# Tuning a minibinder against a VapC toxin

The target is a type II toxin-antitoxin system VapC family toxin from *Tsukamurella soli*.

Target sequence: MLIVDTGVLVAATDRSDPHHTSCARLLEAETEQLVTTAMVIAESAYLIDRELGPQAEATLYQSITDGQLRIDALTTQDWQRVHDLVIDYANLRLGGTDASLIALAERHRTQRIATLNLRHFAVVRPSHIDAFTLLPSAHS

Starting binder: MSVYDEIIEMLMKIEEEAKLSEDEQNELFAAAYGFMQKAKSKEKKELLEKLKRLLEAIKESGGEIDFKEIMKVVKS

Here is the predicted structure of the unmutated complex.
Amino acid sequence: MLIVDTGVLVAATDRSDPHHTSCARLLEAETEQLVTTAMVIAESAYLIDRELGPQAEATLYQSITDGQLRIDALTTQDWQRVHDLVIDYANLRLGGTDASLIALAERHRTQRIATLNLRHFAVVRPSHIDAFTLLPSAHS
Amino acid sequence: MSVYDEIIEMLMKIEEEAKLSEDEQNELFAAAYGFMQKAKSKEKKELLEKLKRLLEAIKESGGEIDFKEIMKVVKS
């Protein structure tokens, strides 16, 4: 699976974004399931509507209804992990949205994160692996 | 504590001491992360020592160091 962060979803939707081509190609080329959390969808929808309007926002929801993007529900244990991550990384100002993706990755024992926020995901020590593989542009 | 972890810790101290903006923080981490993905163990240790010296220079200047000078250290 590929876990997808807000910045990648927003950039892939916004043709004027300087990261549009790399993010759109990443999501289009992925052969495994794209997975995210409801928190990421809420944040992405807000940003896309604000910058591009409701028709662009609707394309996000269409990708979910078409099965291109799956929302995986957080368990009670995932929410406990979100709490702990936010506290443990308060100096980073990690935030609950990014913490939800880390909790999801830990539960599924996966390592690939699609994100433009290298600072958050490079710093956090996931419990199941030494470091995440960050996409796009992990190779350079 | 790994060299990777020490580099991350040093970058966070530099951000705080130099009072970097969010954009500057992201640019700094992107450069350092790109370097670390290509670097061998010796090169990572050299970066760590450069970052330690940079942090001390920032403290001595009271945070009055140009962001371009900070970036030169990471990219050098």

All structures and mutation effects here are computed predictions, not measurements.

## 1. What does Y4R do?

Predicted binding stays about the same. The starting binder has no reliable placement on the target, and the new arginine in its first helix only grazes target A122 and A131. The starting sequence remains the baseline.

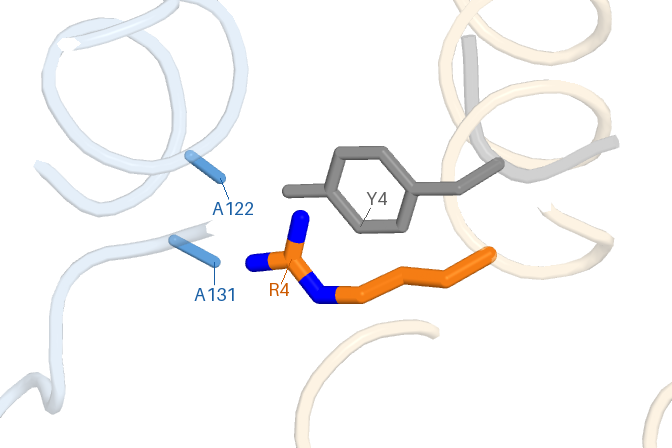
Y4R beside target A122 and A131, with the old side chain in gray, the new one in orange and target residues in blue. Dashes in these pictures mark polar contacts in a single prediction; the description keeps to bonds found in a majority of the models.

## 2. How does E15D/Y33Q fare?

The modelled interaction gets weaker. This variant shortens an acid in helix 1 and replaces an aromatic ring in helix 2 with an amide. Neither it nor the baseline docks convincingly, so contacts cannot explain the drop.

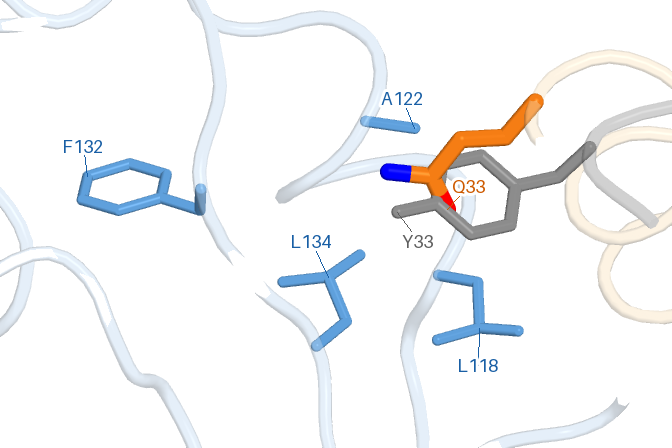
Y33Q with target L118, A122, F132 and L134.

## 3. What happens with D5Y?

Computed binding goes up, and the binder now has a credible position. Y5, in helix 1, lies against target R125, D130 and A131 and hydrogen-bonds to the D130 backbone. Tyrosine probably suits this loop because it offers both a broad ring for packing and a polar tip. D5Y joins the baseline.

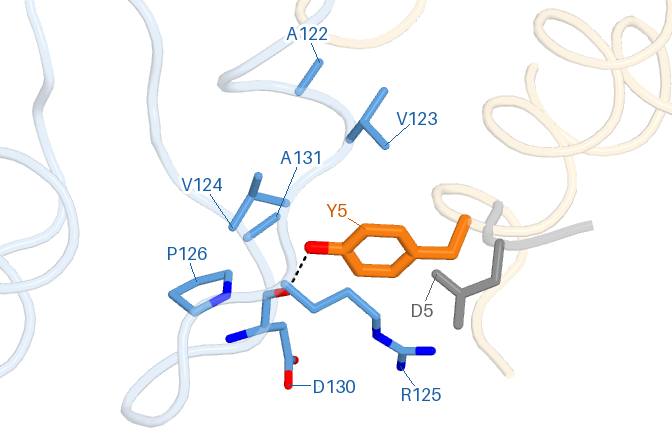
D5Y beside the target loop containing R125, D130 and A131.

## 4. What about M1F/A30L/Y33A?

Predicted binding is much weaker, and the model can no longer place the binder reliably. In the baseline, M1 at the N-terminus merely brushes target R125, and A30 in helix 2 brushes L118 and A138. Y33 does more, resting on target L118 and L134 and hydrogen-bonding to the L134 backbone. Losing that ring is the likeliest cause, though the three mutations are not separated.

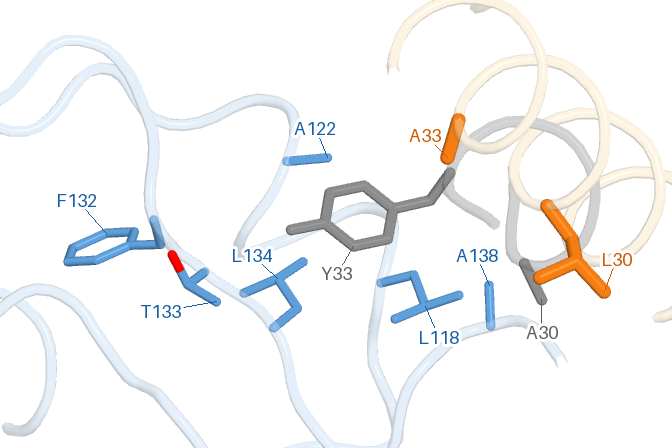
Y33A and A30L near target L118, L134 and A138.

## 5. Does F29W change anything?

Computed binding hardly moves. In helix 2, F29 sits against target R119 and V123, and the larger tryptophan also reaches A122. Meanwhile, binder Y5 loses its packing with target D130 and A131, and binder Q25 loses its hydrogen bond to target R119. These shifts may cancel out, and the baseline stays.

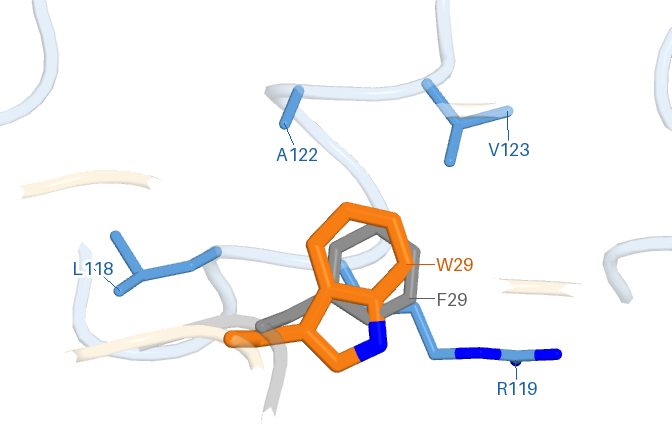
F29W with target R119, A122 and V123.

## 6. Where does Y5D/E15M/K38L lead?

This variant is expected to be a far weaker binder, and it has no dependable docking position. It gives up the Y5 ring and the salt bridge from binder E15 to target R119, while K38 in helix 2 has no stable contact to lose. Undoing the helpful D5Y plausibly accounts for part of the fall.

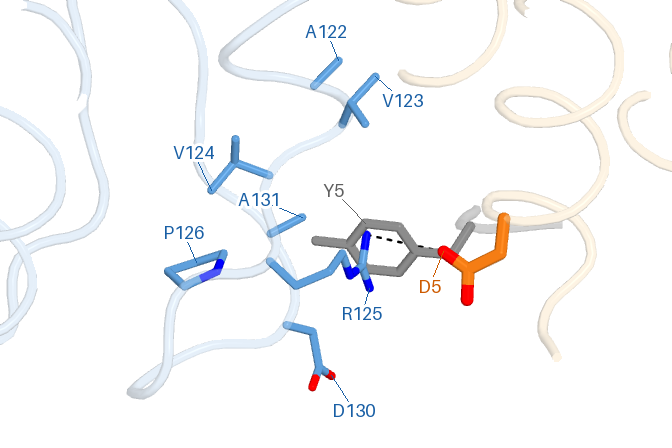
Y5D near target R125, D130 and A131.

## 7. What is the effect of Y4K?

The modelled interaction weakens, and the binder's placement becomes uncertain. In the baseline, Y4 hydrogen-bonds to the backbone of target A122 and leans on A131. A flexible lysine probably cannot do both jobs. Arginine made little difference here earlier, but that design had no settled interface to disrupt.

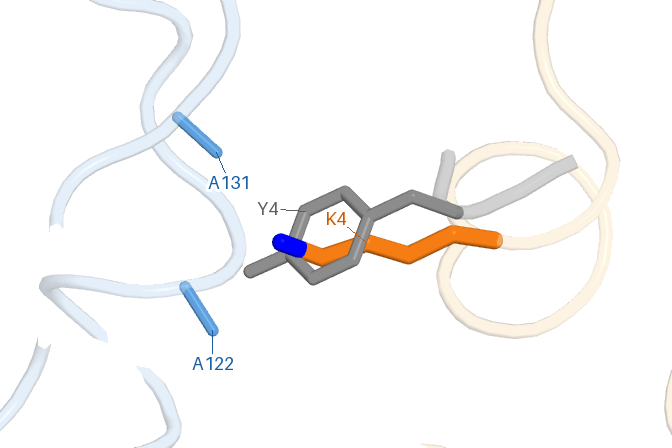
Y4K beside target A122 and A131.

## 8. How does M12V/Q25Y turn out?

Computed binding goes down. M12 in helix 1 nestles against target V123, which the shorter valine scarcely reaches. In helix 2, Y25 still lies against target R119 but lacks the hydrogen bond that Q25 makes, and binder F29 loses its packing on that arginine. Either mutation could be responsible.

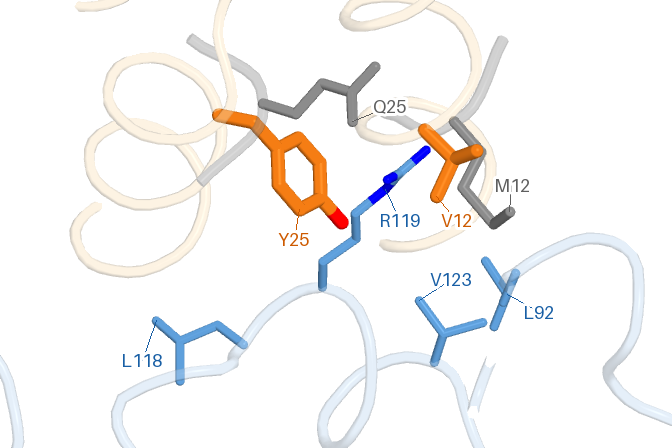
Q25Y and M12V with target R119 and V123.

## 9. Does K75E make a difference?

Predicted binding is essentially unchanged, so the baseline holds. Position 75, in helix 4, has no lasting contact with the target with either charge. Elsewhere, binder Q25 loses its hydrogen bond to target R119 and binder Y33 its packing on target L118, with no evident cost.

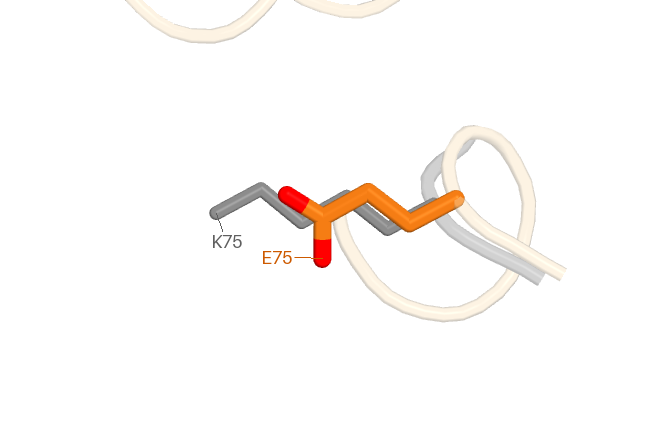
K75E, with no target residue close enough to be drawn.

## 10. What comes of F29W/F35K?

The modelled interaction is about as strong as before. W29 again adds target A122 to its contacts, while position 35 in helix 2 stays out of the interface. Binder Q37 gains a hydrogen bond to the target L134 backbone, but Y5 slips off target A131 and Q25 lets go of target R119. Neither mutation is kept.

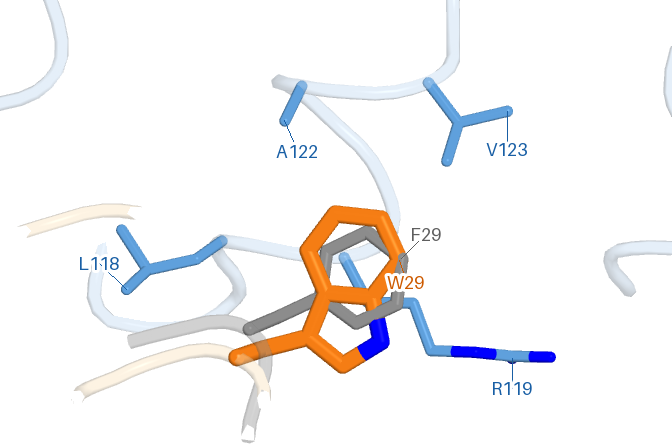
F29W near target L118, R119, A122 and V123.

## 11. And Q37R?

Computed binding stays level. Q37 in helix 2 skims target L134 and S137. The longer arginine also approaches T133 and L135, but just as lightly, so its extra reach appears to add no real grip. The baseline keeps glutamine.

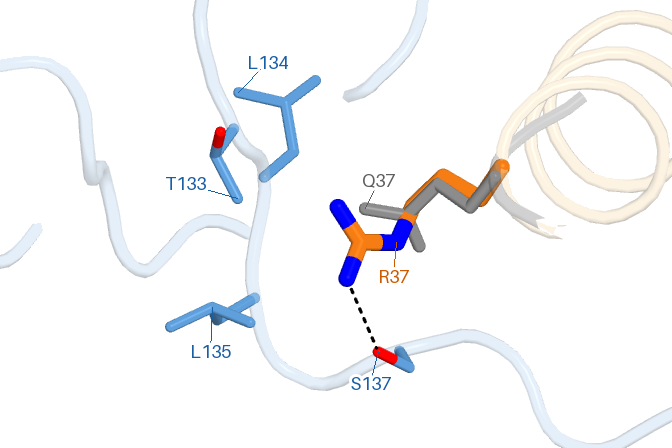
Q37R with target T133, L134, L135 and S137.

## 12. How does Y5D/Y33I compare?

Predicted binding is weaker, although the binder stays docked. D5 still touches target R125 and forms a salt bridge with it, but loses the contacts with D130 and A131. I33 rests on target L118 and A122 but gives up L134, including the backbone hydrogen bond. Binder Q25 also loses its hydrogen bond to target R119. The new charge pair and aliphatic packing seem insufficient to replace the two tyrosines.

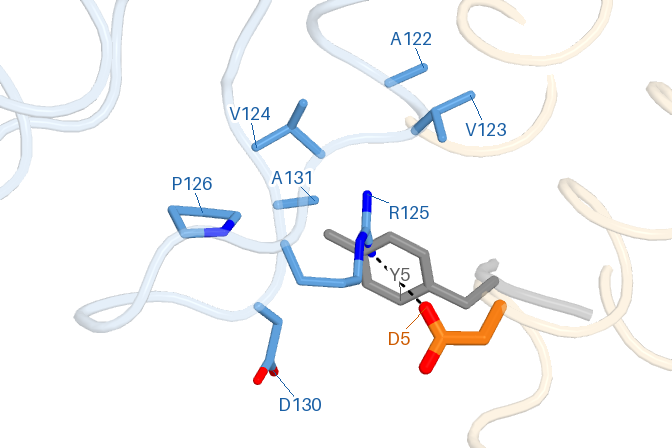
Y5D beside target R125, D130 and A131.

## 13. What does K38E bring?

There is no appreciable change in the modelled interaction. Unlike the lysine, E38 lies against target H139 and hydrogen-bonds to it. This contact near the target's C-terminus may be too exposed or mobile to matter, and the mutation is left out.

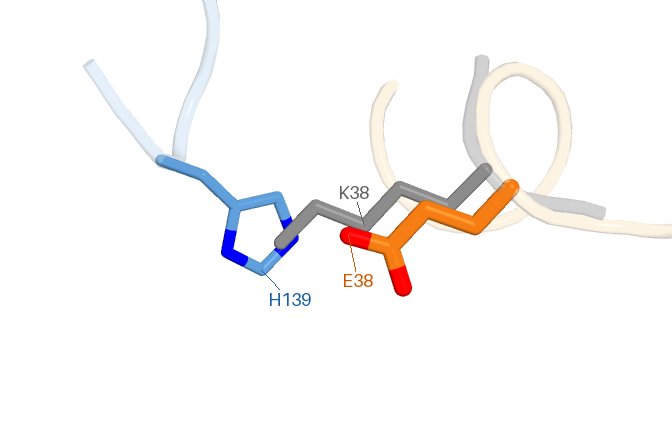
K38E next to target H139.

## 14. What happens with F29W/A32V?

This variant is expected to be a stronger binder and becomes the baseline. W29 keeps target R119 and V123 and adds L118. Binder Q37 gains a hydrogen bond to the target L134 backbone, while Q25 loses its bond to target R119.

Position 32 in helix 2 makes no persistent target contact as alanine or valine. Since F29W alone was neutral, V32 may help indirectly, perhaps by adjusting how the helix or the tryptophan sits. A32V is not tested without W29.

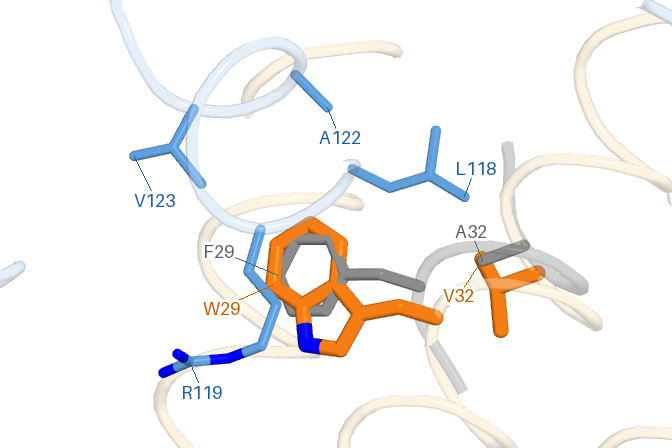
F29W and A32V with target L118, R119 and V123.

## 15. What is the result of Y5F/Y33F?

Computed binding falls sharply, and no reliable docked arrangement remains. In the baseline, Y5 hydrogen-bonds to the backbone of target D130, and Y33 to that of target L134. Phenylalanine keeps each ring and removes only its hydroxyl. This suggests that at least one hydroxyl is important, though the pair cannot show which.

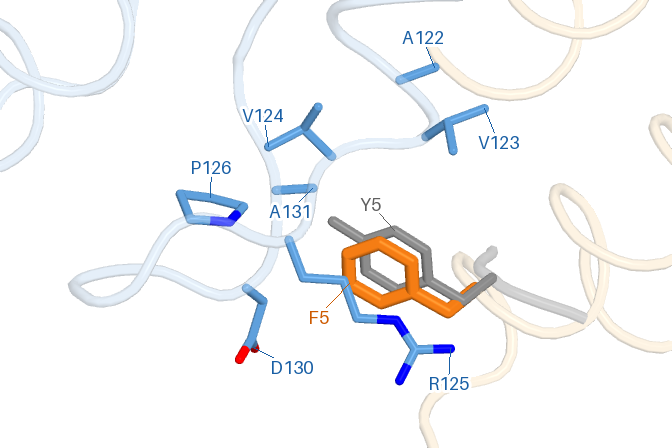
Y5F near target R125 and D130.

## 16. How about Y33D/K38L?

The modelled interaction gets much weaker, again without a trustworthy placement. K38 only brushes target H139, whereas Y33 covers target L118, A122 and L134. A short, charged aspartate is a poor match for that nonpolar patch, making Y33D the more likely cause, although K38L is never tested alone.

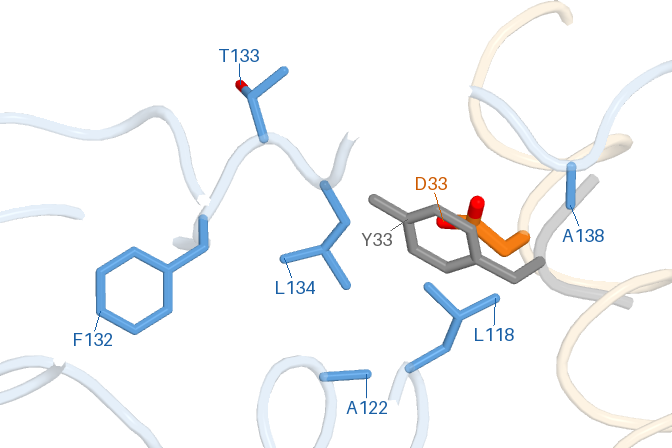
Y33D with target L118, A122 and L134.

## 17. What does E15L/N26Y/A30L do?

Predicted binding is much stronger, and all three mutations are kept. In helix 2, Y26 lies against target H19, where N26 has no stable contact. L30 settles on target S137, whereas A30 only grazes L118. In helix 1, L15 gives up the packing and salt bridge that E15 makes with target R119.

The rest of the interface shifts too. Binder E9 forms a salt bridge with target R125, and Y33 picks up target S137 and A138 while leaving A122. Binder Y5 loses its packing on target D130, and Q37 its hydrogen bond to target L134.

The larger side chains may broaden the footprint of helix 2, but no single mutation can take the credit. A30L also appeared in a much poorer variant, where Y33 was removed.

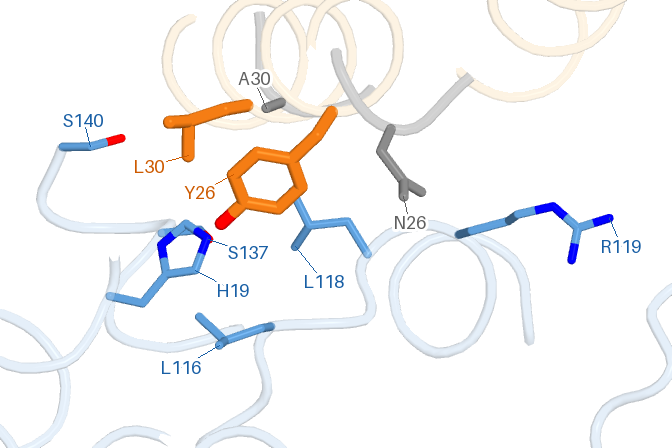
A30L and N26Y with target H19, L118 and S137.

## What this target wants from a binder

The best design is the last variant, which carries D5Y/E15L/N26Y/F29W/A30L/A32V. It has a confidently modelled interface and is expected to bind far more strongly than the starting sequence.

Final binder: MSVYYEIIEMLMKILEEAKLSEDEQYELWLAVYGFMQKAKSKEKKELLEKLKRLLEAIKESGGEIDFKEIMKVVKS

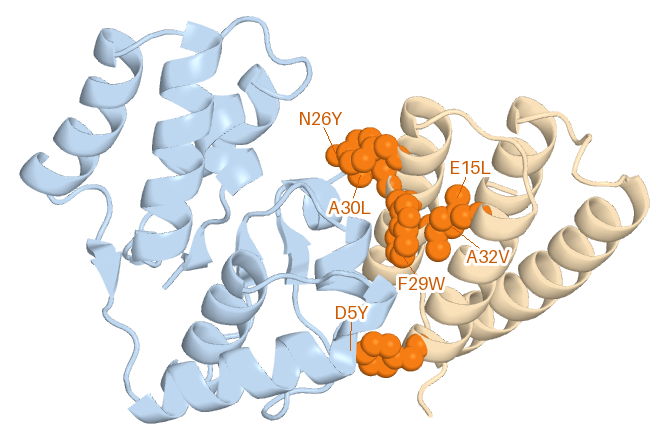
The final complex, with the target in pale blue, the binder in pale orange and side chains that differ from the start as orange spheres.

The predictions favor tyrosines at binder positions 4, 5 and 33, where a ring can pack while the residue hydrogen-bonds to exposed target backbone. In the final model, Y4 bonds to target A122, Y5 to V124 and D130, and Y33 to L134. The evidence is most direct for positions 4 and 5, since Y33 only ever changes alongside other residues.

Around these anchors, the models favor nonpolar bulk. Binder I8 and M12 cover target V123, and W29, paired with V32, spans target L118, R119 and V123. Binder Y26 and L30 extend the interface to target H19 and S137. An acid at binder position 9 complements target R125, while the salt bridge from position 15 appears dispensable.

The predictions argue against lysine at position 4, against replacing Y5 or Y33 with small or charged residues, and against removing both of their hydroxyls. Shortening M12 together with Q25Y is also unfavorable. Changing the charge at binder positions 37, 38 or 75 offers little predicted gain.